Biochemist: A loop tyrosine, with acidic residues close by, marks this site on a bacterial DUF433 domain-containing protein. The target sequence is MTKSNPLFSRITIDTKVMLGKPTIRGMRITVEQILKSLSAGISQQDLLDEYPELEAEDFQAVFAYVAALVEEEQVFPIQVSA

The starting antibody Fv is VH: QVQLQESGPGLVKPSETLSLTCTVSGFLITGAQWHWVRQAPGKGLEWLGVIHDVDYTFYNTPFTSRLTISVDTSKNQFSLKLSSVTAADTAVYYCARSLFTSLSHWGQGTLVTVSS VL: EIVLTQSPDFQSVTPKEKVTITCRASQSVGKHLHWYQQKPDQSPKLLIKHASKLESGIPSRFSGSGSGTDFTLTINSLEAEDAATYYCQQDKSYILTFGQGTKLEIK

This is the structural model for those sequences.
Amino acid sequence: MTKSNPLFSRITIDTKVMLGKPTIRGMRITVEQILKSLSAGISQQDLLDEYPELEAEDFQAVFAYVAALVEEEQVFPIQVSA
Amino acid sequence: QVQLQESGPGLVKPSETLSLTCTVSGFLITGAQWHWVRQAPGKGLEWLGVIHDVDYTFYNTPFTSRLTISVDTSKNQFSLKLSSVTAADTAVYYCARSLFTSLSHWGQGTLVTVSS
Amino acid sequence: EIVLTQSPDFQSVTPKEKVTITCRASQSVGKHLHWYQQKPDQSPKLLIKHASKLESGIPSRFSGSGSGTDFTLTINSLEAEDAATYYCQQDKSYILTFGQGTKLEIK
Repeated sequence: MTKSNPLFSRITIDTKVMLGKPTIRGMRITVEQILKSLSAGISQQDLLDEYPELEAEDFQAVFAYVAALVEEEQVFPIQVSA
Repeated sequence: QVQLQESGPGLVKPSETLSLTCTVSGFLITGAQWHWVRQAPGKGLEWLGVIHDVDYTFYNTPFTSRLTISVDTSKNQFSLKLSSVTAADTAVYYCARSLFTSLSHWGQGTLVTVSS
Repeated sequence: EIVLTQSPDFQSVTPKEKVTITCRASQSVGKHLHWYQQKPDQSPKLLIKHASKLESGIPSRFSGSGSGTDFTLTINSLEAEDAATYYCQQDKSYILTFGQGTKLEIK
């Protein structure tokens, strides 16, 4: 309870939605789709305009989720290279 | 600035495979969803399928056994293969792009005639 | 499969009139309904996304309304260049569908 980030409630995993990939608030929009669009040069504002059900906080949630994933990976990054 | 261009043979024999390529410029293909839509002469629009940039596809039910959509990221292209064609497959074929929902960008369309 | 039924199939219209086209979905699509214009020998062109949001570059005489199963495209003060076939499309399902089309001609 005290350690839950309220932004993580915006990230949903349901095997019945987008094959169980992480999605935004149960919508058929994945965290991966958001990140790939941004990396291809589409702005956050353009995505908000393209899909009005998205909210600015959804992008914060995506970044917090990915930051947590990257942090977890770095716990074991040097097991091979020593 | 995003531009889509269909290419491929305009004439295909019955029972053979219809093969088309859509060349995408002004956008990296991995950032969106890529659709094929067709329109038989004098008829309405028929959605064929989509490929998500991460390797999975959804095909319209009548086409699940005959349709393959694939991506070549090195050429920034995606492709359509429709096997076992008949005259009923004669249509203008469009490629189109969506980010999540609406088809915001369309190619010019290419007529494919299935005839012996 | 979500079936979209447009009404009317065809309409002959006079310039400067208000034109209304409807699209009915066989089950709720929420706001996942989009409108396209297709002029003869041209590719479809997105007009309205998410039931009511005007696409950039589309004249303000076009508007959309509706939610759930019943949707309306309105052309306020029709112009001659608006003669075209209009399609609705839903993406609530993984399987996208289009309505059958509504053809507008100028009297």

Structural biologist: Every structure and outcome here is computed, not measured. Numbering runs sequentially along each chain; H: and L: mark the heavy and light chains, and unprefixed residues, like that tyrosine, Tyr51, are the target's.

Biochemist: Is the antibody a worse binder after H:G31Y, H:Y56K and L:K92Q?

Structural biologist: Yes, it is predicted to bind worse. Originally, the H:Gly31 and L:Lys92 backbones hydrogen-bond to Ser37 and Arg28 respectively, while H:Tyr56 rests against Met18, Leu19 and Lys21. The variant cannot be placed reliably, so the cause is unclear.

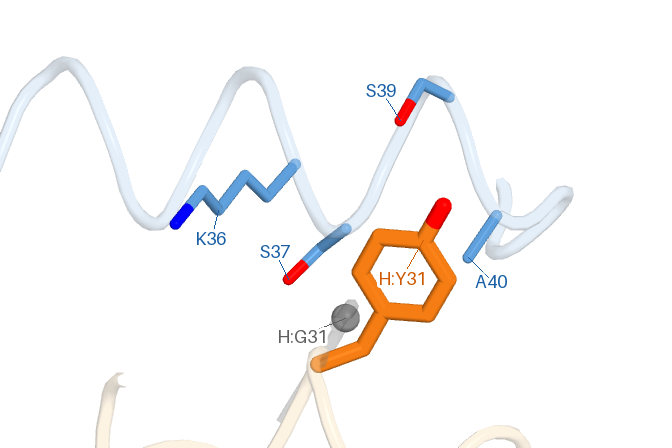
H:G31Y near Lys36, Ser37 and Ala40, with the old side chain gray, the new orange and target residues blue. In every panel, a dashed line is a polar contact in that particular model; the text follows the consensus of the predictions, so the two can differ.

Biochemist: Is binding worse or better with H:Y56D and H:F100M?

Structural biologist: Worse, by prediction. H:Phe100 normally nestles among Ile29, Gln33, Ile34, Leu47 and Tyr51. Removing two aromatic rings may cost hydrophobic contact, though the new arrangement is uncertain.

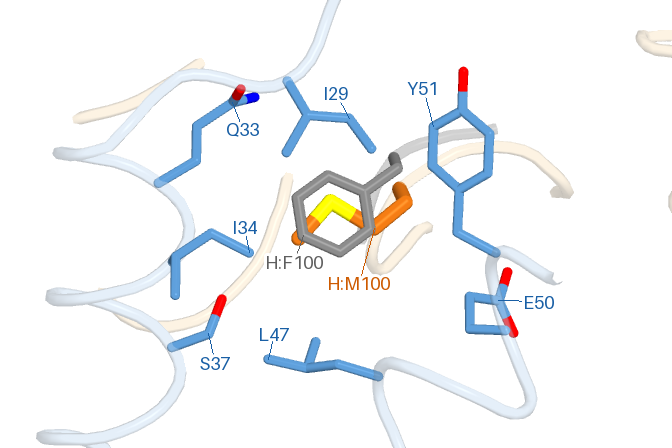
H:F100M beside Ile29, Leu47 and Tyr51.

Biochemist: Are H:Y56K and L:Y94W likely to strengthen binding?

Structural biologist: No, they are predicted to weaken it greatly. L:Tyr94 touches Met18 and Arg28 and hydrogen-bonds to the Met18 backbone. No dependable structure shows what either replacement does.

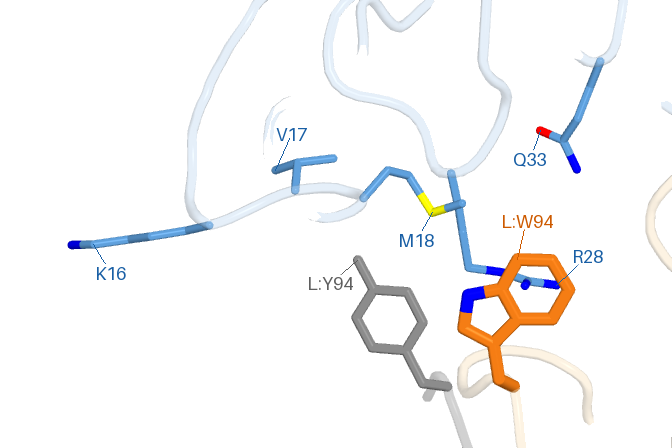
L:Y94W near Met18 and Arg28.

Biochemist: Is the H:Y56I, L:Y94P variant worse at binding than the start?

Structural biologist: No, it's predicted to be better, and becomes the running best. H:Ile56 keeps the tyrosine's partners, while L:Pro94 retains only Arg28. H:His52 loses its hydrogen bond to Gln33, but H:Phe58 meets Met18 and H:Asp55 forms a salt bridge with Lys21, perhaps because smaller side chains let these neighbors approach.

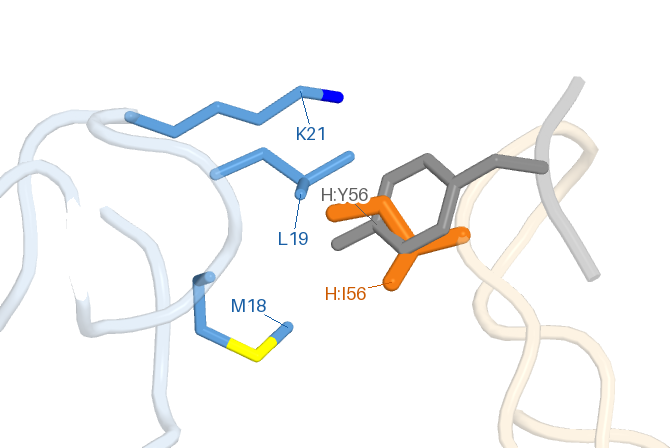
H:Y56I beside Met18, Leu19 and Lys21.

Biochemist: Does adding H:F27S and H:F100E make a stronger or weaker binder?

Structural biologist: Far weaker, as modelled, with no trustworthy placement. The H:Phe27 ring that covers Ala40 and Ile42 disappears, and burying a charge in H:Phe100's greasy pocket is probably costly.

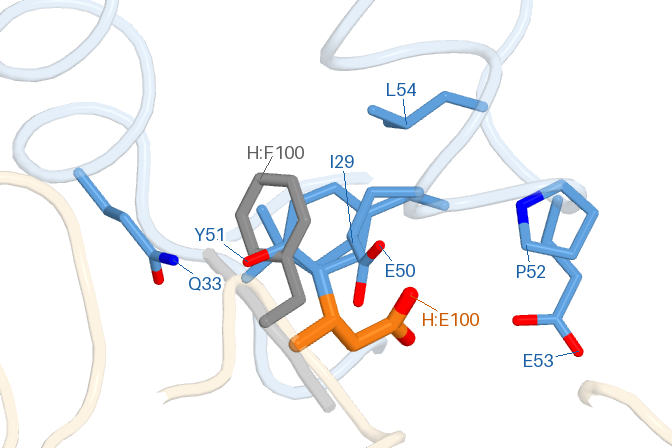
H:F100E near Ile29, Glu50 and Tyr51.

Biochemist: Is it a worse binder after H:G31E and L:S93M?

Structural biologist: Yes, predictions make it much worse. H:Glu31 leans on Lys36 and loses glycine's bond to Ser37, while H:Asp53 switches its salt bridge from Lys36 to Lys21. L:Met93 preserves the backbone bond to Arg28, so the visible disruption is in the heavy chain.

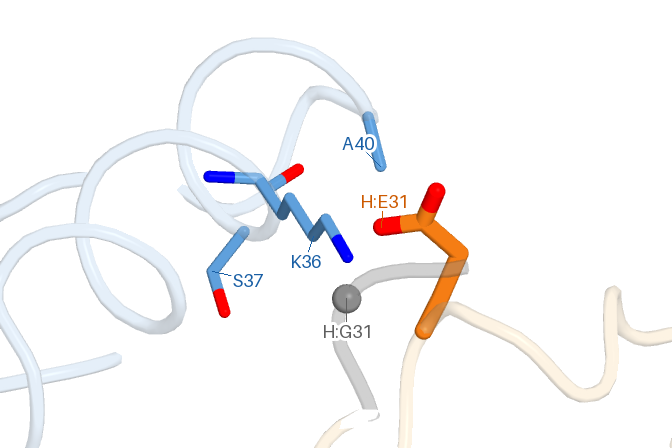
H:G31E beside Lys36, Ser37 and Ala40.

Biochemist: Is binding worse or better with H:L99W and L:P94W?

Structural biologist: Far worse, computationally. H:Leu99 lies against Ile42 and Glu50, and L:Pro94 against Arg28. Tryptophan may be too bulky at either spot, but the variant's geometry is unresolved.

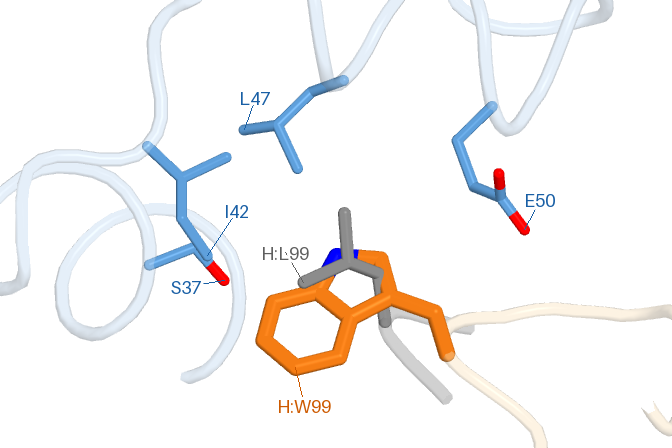
H:L99W near Ile42, Leu47 and Glu50.

Biochemist: Are H:F27M and H:T30S likely to strengthen binding?

Structural biologist: Yes, that is the prediction, and both carry forward. H:Met27 only grazes Ile42, position 30 shifts its faint contact from Ala40 to Lys36, and H:His52 regains its Gln33 bond. With packing reduced, the contacts don't readily explain the gain.

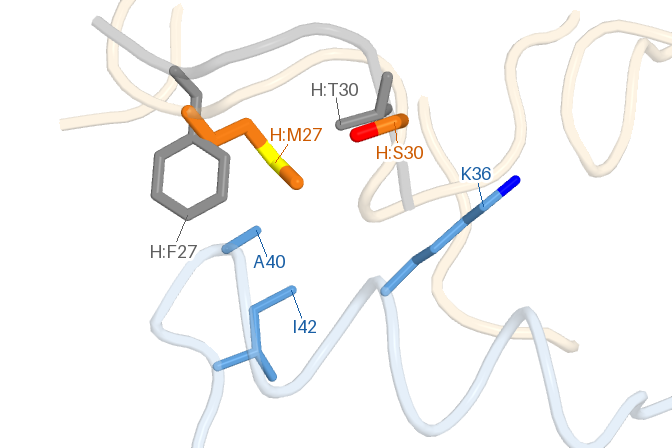
H:F27M and H:T30S near Lys36, Ala40 and Ile42.

Biochemist: Is the H:T101L, L:H50I, L:P94Q variant worse than this running best?

Structural biologist: Yes, predicted to be far worse. H:Thr101 and L:His50 both touch Tyr51, and neither replacement does. The threonine's hydrogen bond to the Glu50 backbone also goes, and H:Phe100 slips from Gln33 and Ile34. L:Gln94 still meets Arg28.

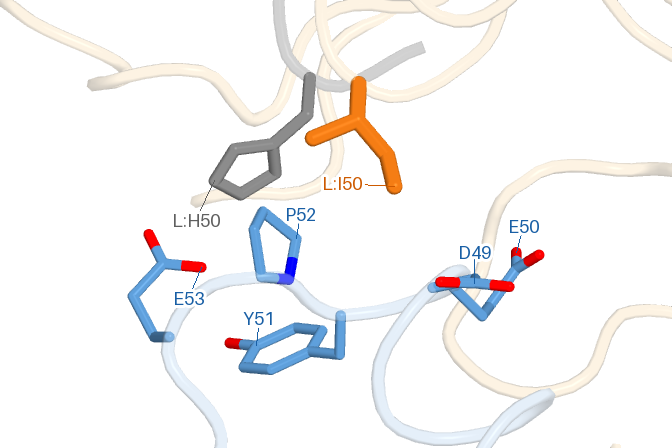
L:H50I beside Glu50, Tyr51 and Pro52.

Biochemist: Is the H:S30V, L:P94D variant stronger or weaker?

Structural biologist: Weaker, by prediction. H:Val30 brushes Lys36 as serine does, and L:Asp94 trades packing against Arg28 for a salt bridge. That charge pair may not repay the cost of shedding water.

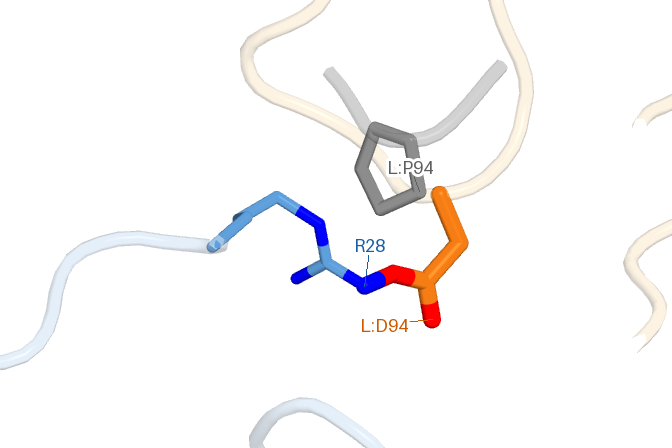
L:P94D beside Arg28.

Biochemist: Is it a worse binder after H:S30G, H:F100G and L:H32Y?

Structural biologist: Yes, it is expected to bind worse. H:Gly100 leaves the hydrophobic pocket empty, and L:Tyr32 keeps histidine's bond to Glu53 but moves from Tyr51 to Pro52. Position 30 stays peripheral. Lost packing around Tyr51 plausibly contributes.

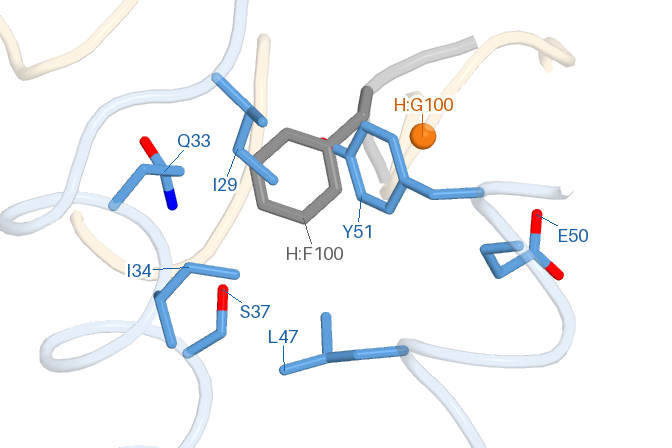
H:F100G near Ile29, Leu47 and Tyr51.

Biochemist: Is binding worse or better with H:V54E and L:P94D?

Structural biologist: Neither; predicted binding is about unchanged, so the running best stays. H:Glu54 pairs with Lys36 where valine has no steady partner, and L:Asp94 adds a salt bridge to Arg28. Losses elsewhere, including L:Lys53's bridge to Asp49, may offset these.

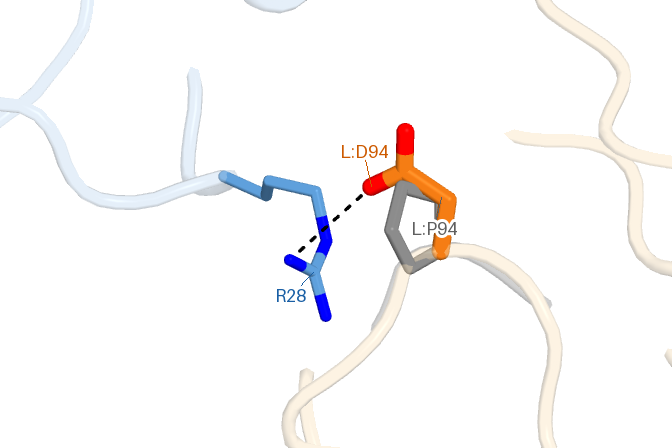
L:P94D next to Arg28.

Biochemist: Are H:F100I and H:T101L likely to strengthen binding?

Structural biologist: No, modelled binding drops sharply. H:Ile100 no longer reaches Gln33, Ile34 or Leu47, suggesting it is too short for the pocket. H:Leu101 still touches Tyr51 but lacks threonine's hydroxyl and loses the Glu50 backbone bond.

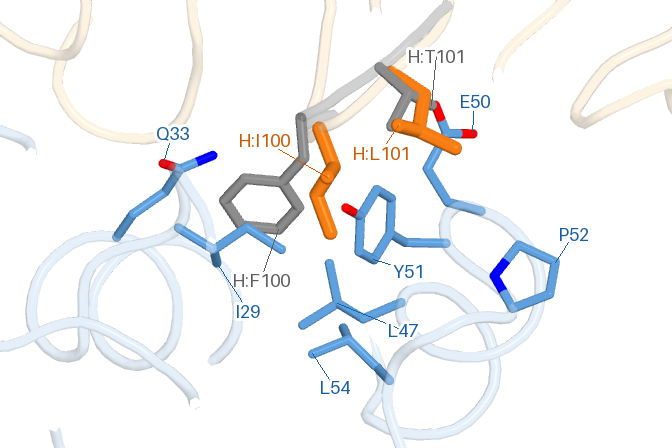
H:F100I and H:T101L near Ile29, Glu50 and Tyr51.

Biochemist: Is the H:G31N, H:L99I variant worse at binding?

Structural biologist: Yes, far worse in the predictions. H:Asn31 loses the backbone bond to Ser37, and H:Ile99 keeps Ile42 but not Glu50. Both spots may be sensitive to shape, though this round cannot separate them.

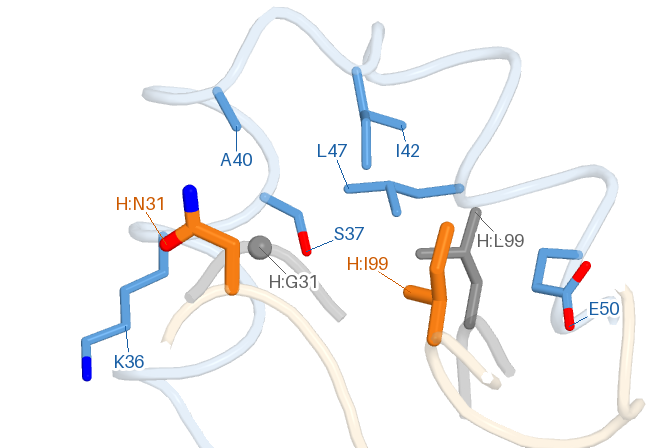
H:L99I and H:G31N near Ser37, Ile42 and Glu50.

Biochemist: Is the H:D55S, H:F100M variant stronger or weaker?

Structural biologist: Weaker, as computed. Neutral H:Ser55 cannot keep the salt bridge to Lys21, and flexible H:Met100 retains only Ile29 and Tyr51 of the ring's partners.

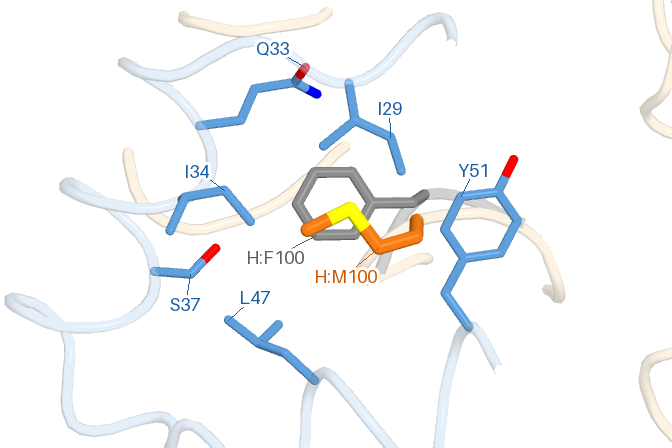
H:F100M beside Ile29, Ile34 and Tyr51.

Biochemist: Is it a worse binder after H:I56N and L:P94Y?

Structural biologist: Yes, it is predicted to be. L:Tyr94 restores its bond to the Met18 backbone, but H:Asn56 lets go of Met18 and Lys21, keeping only Leu19. A small polar group probably suits that greasy patch poorly.

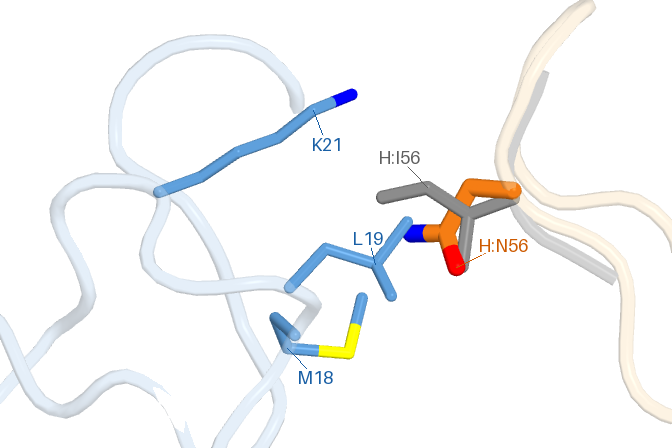
H:I56N beside Met18, Leu19 and Lys21.

Biochemist: Is binding worse or better with H:G31L, H:H52Q and L:K49N?

Structural biologist: Much worse, by prediction. H:Leu31 meets Lys36 and Ala40 but loses the Ser37 bond, and H:Gln52 keeps Met18 without bonding to Gln33. L:Asn49 swaps a salt bridge with Glu50 for a hydrogen bond to its backbone. Any of these could matter.

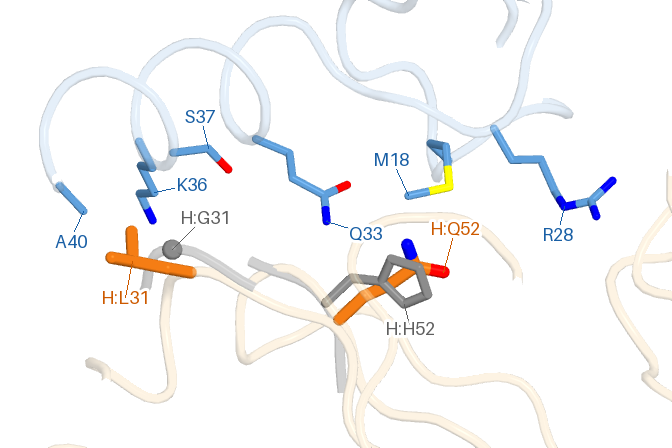
H:G31L and H:H52Q near Met18, Gln33 and Ser37.

Biochemist: Are H:M27F, H:H52I and H:V54G likely to strengthen binding?

Structural biologist: Yes, they are predicted to, and all are kept. H:Phe27 again covers Ala40 and Ile42, while H:Ile52 holds Met18 and replaces the Gln33 hydrogen bond with packing. H:Gly54, like valine, has no steady contact. Added nonpolar contact may help, but no mutation is isolated.

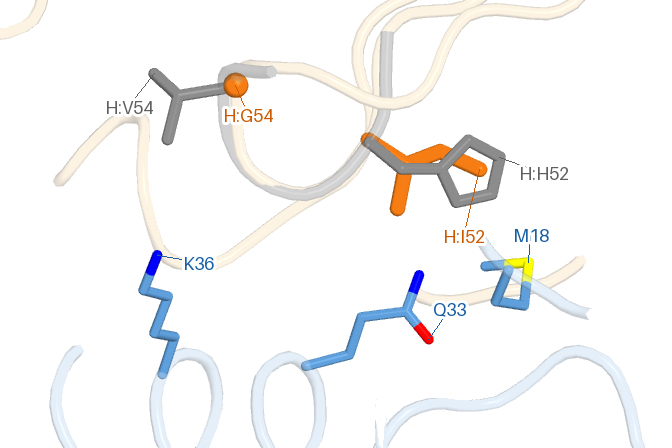
H:H52I and H:V54G near Met18, Gln33 and Lys36.

Biochemist: Which design ranks highest overall?

Structural biologist: That one, which differs from the start by H:T30S, H:H52I, H:V54G, H:Y56I and L:Y94P. It is predicted to bind far better than the start, with moderate confidence in its interface. Its sequence is VH: QVQLQESGPGLVKPSETLSLTCTVSGFLISGAQWHWVRQAPGKGLEWLGVIIDGDITFYNTPFTSRLTISVDTSKNQFSLKLSSVTAADTAVYYCARSLFTSLSHWGQGTLVTVSS VL: EIVLTQSPDFQSVTPKEKVTITCRASQSVGKHLHWYQQKPDQSPKLLIKHASKLESGIPSRFSGSGSGTDFTLTINSLEAEDAATYYCQQDKSPILTFGQGTKLEIK

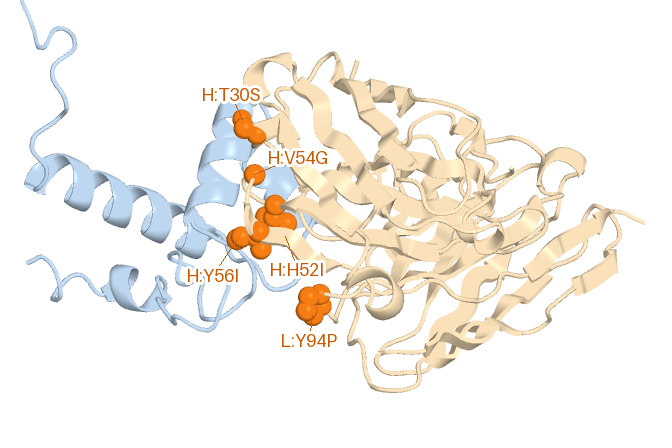
The final complex, with the target pale blue, the binder pale orange and side chains that differ from the start as orange spheres.

Biochemist: So what does this target want from a binder?

Structural biologist: The mutations come in groups, so individual preferences are inferred. The predictions favor an aromatic H:Phe100 in the pocket by Tyr51, flanked by nonpolar H:Leu99 and hydrogen-bonding H:Thr101, with tiny H:Gly31 against Ser37. They favor aliphatic H:Ile52 and H:Ile56 around Met18, a hydrophobic residue at H:27, and compact L:Pro94 against Arg28. Around these, complementary charges pair H:Asp55 with Lys21, L:Lys49 with Glu50 and L:Lys53 with Asp49.

They disfavor variants with a side chain at H:31, a nonaromatic residue at H:100, leucine at H:101, a charged or small polar residue at H:56, or tryptophan at L:94. Extra salt bridges to Arg28 and Lys36 bring no predicted gain.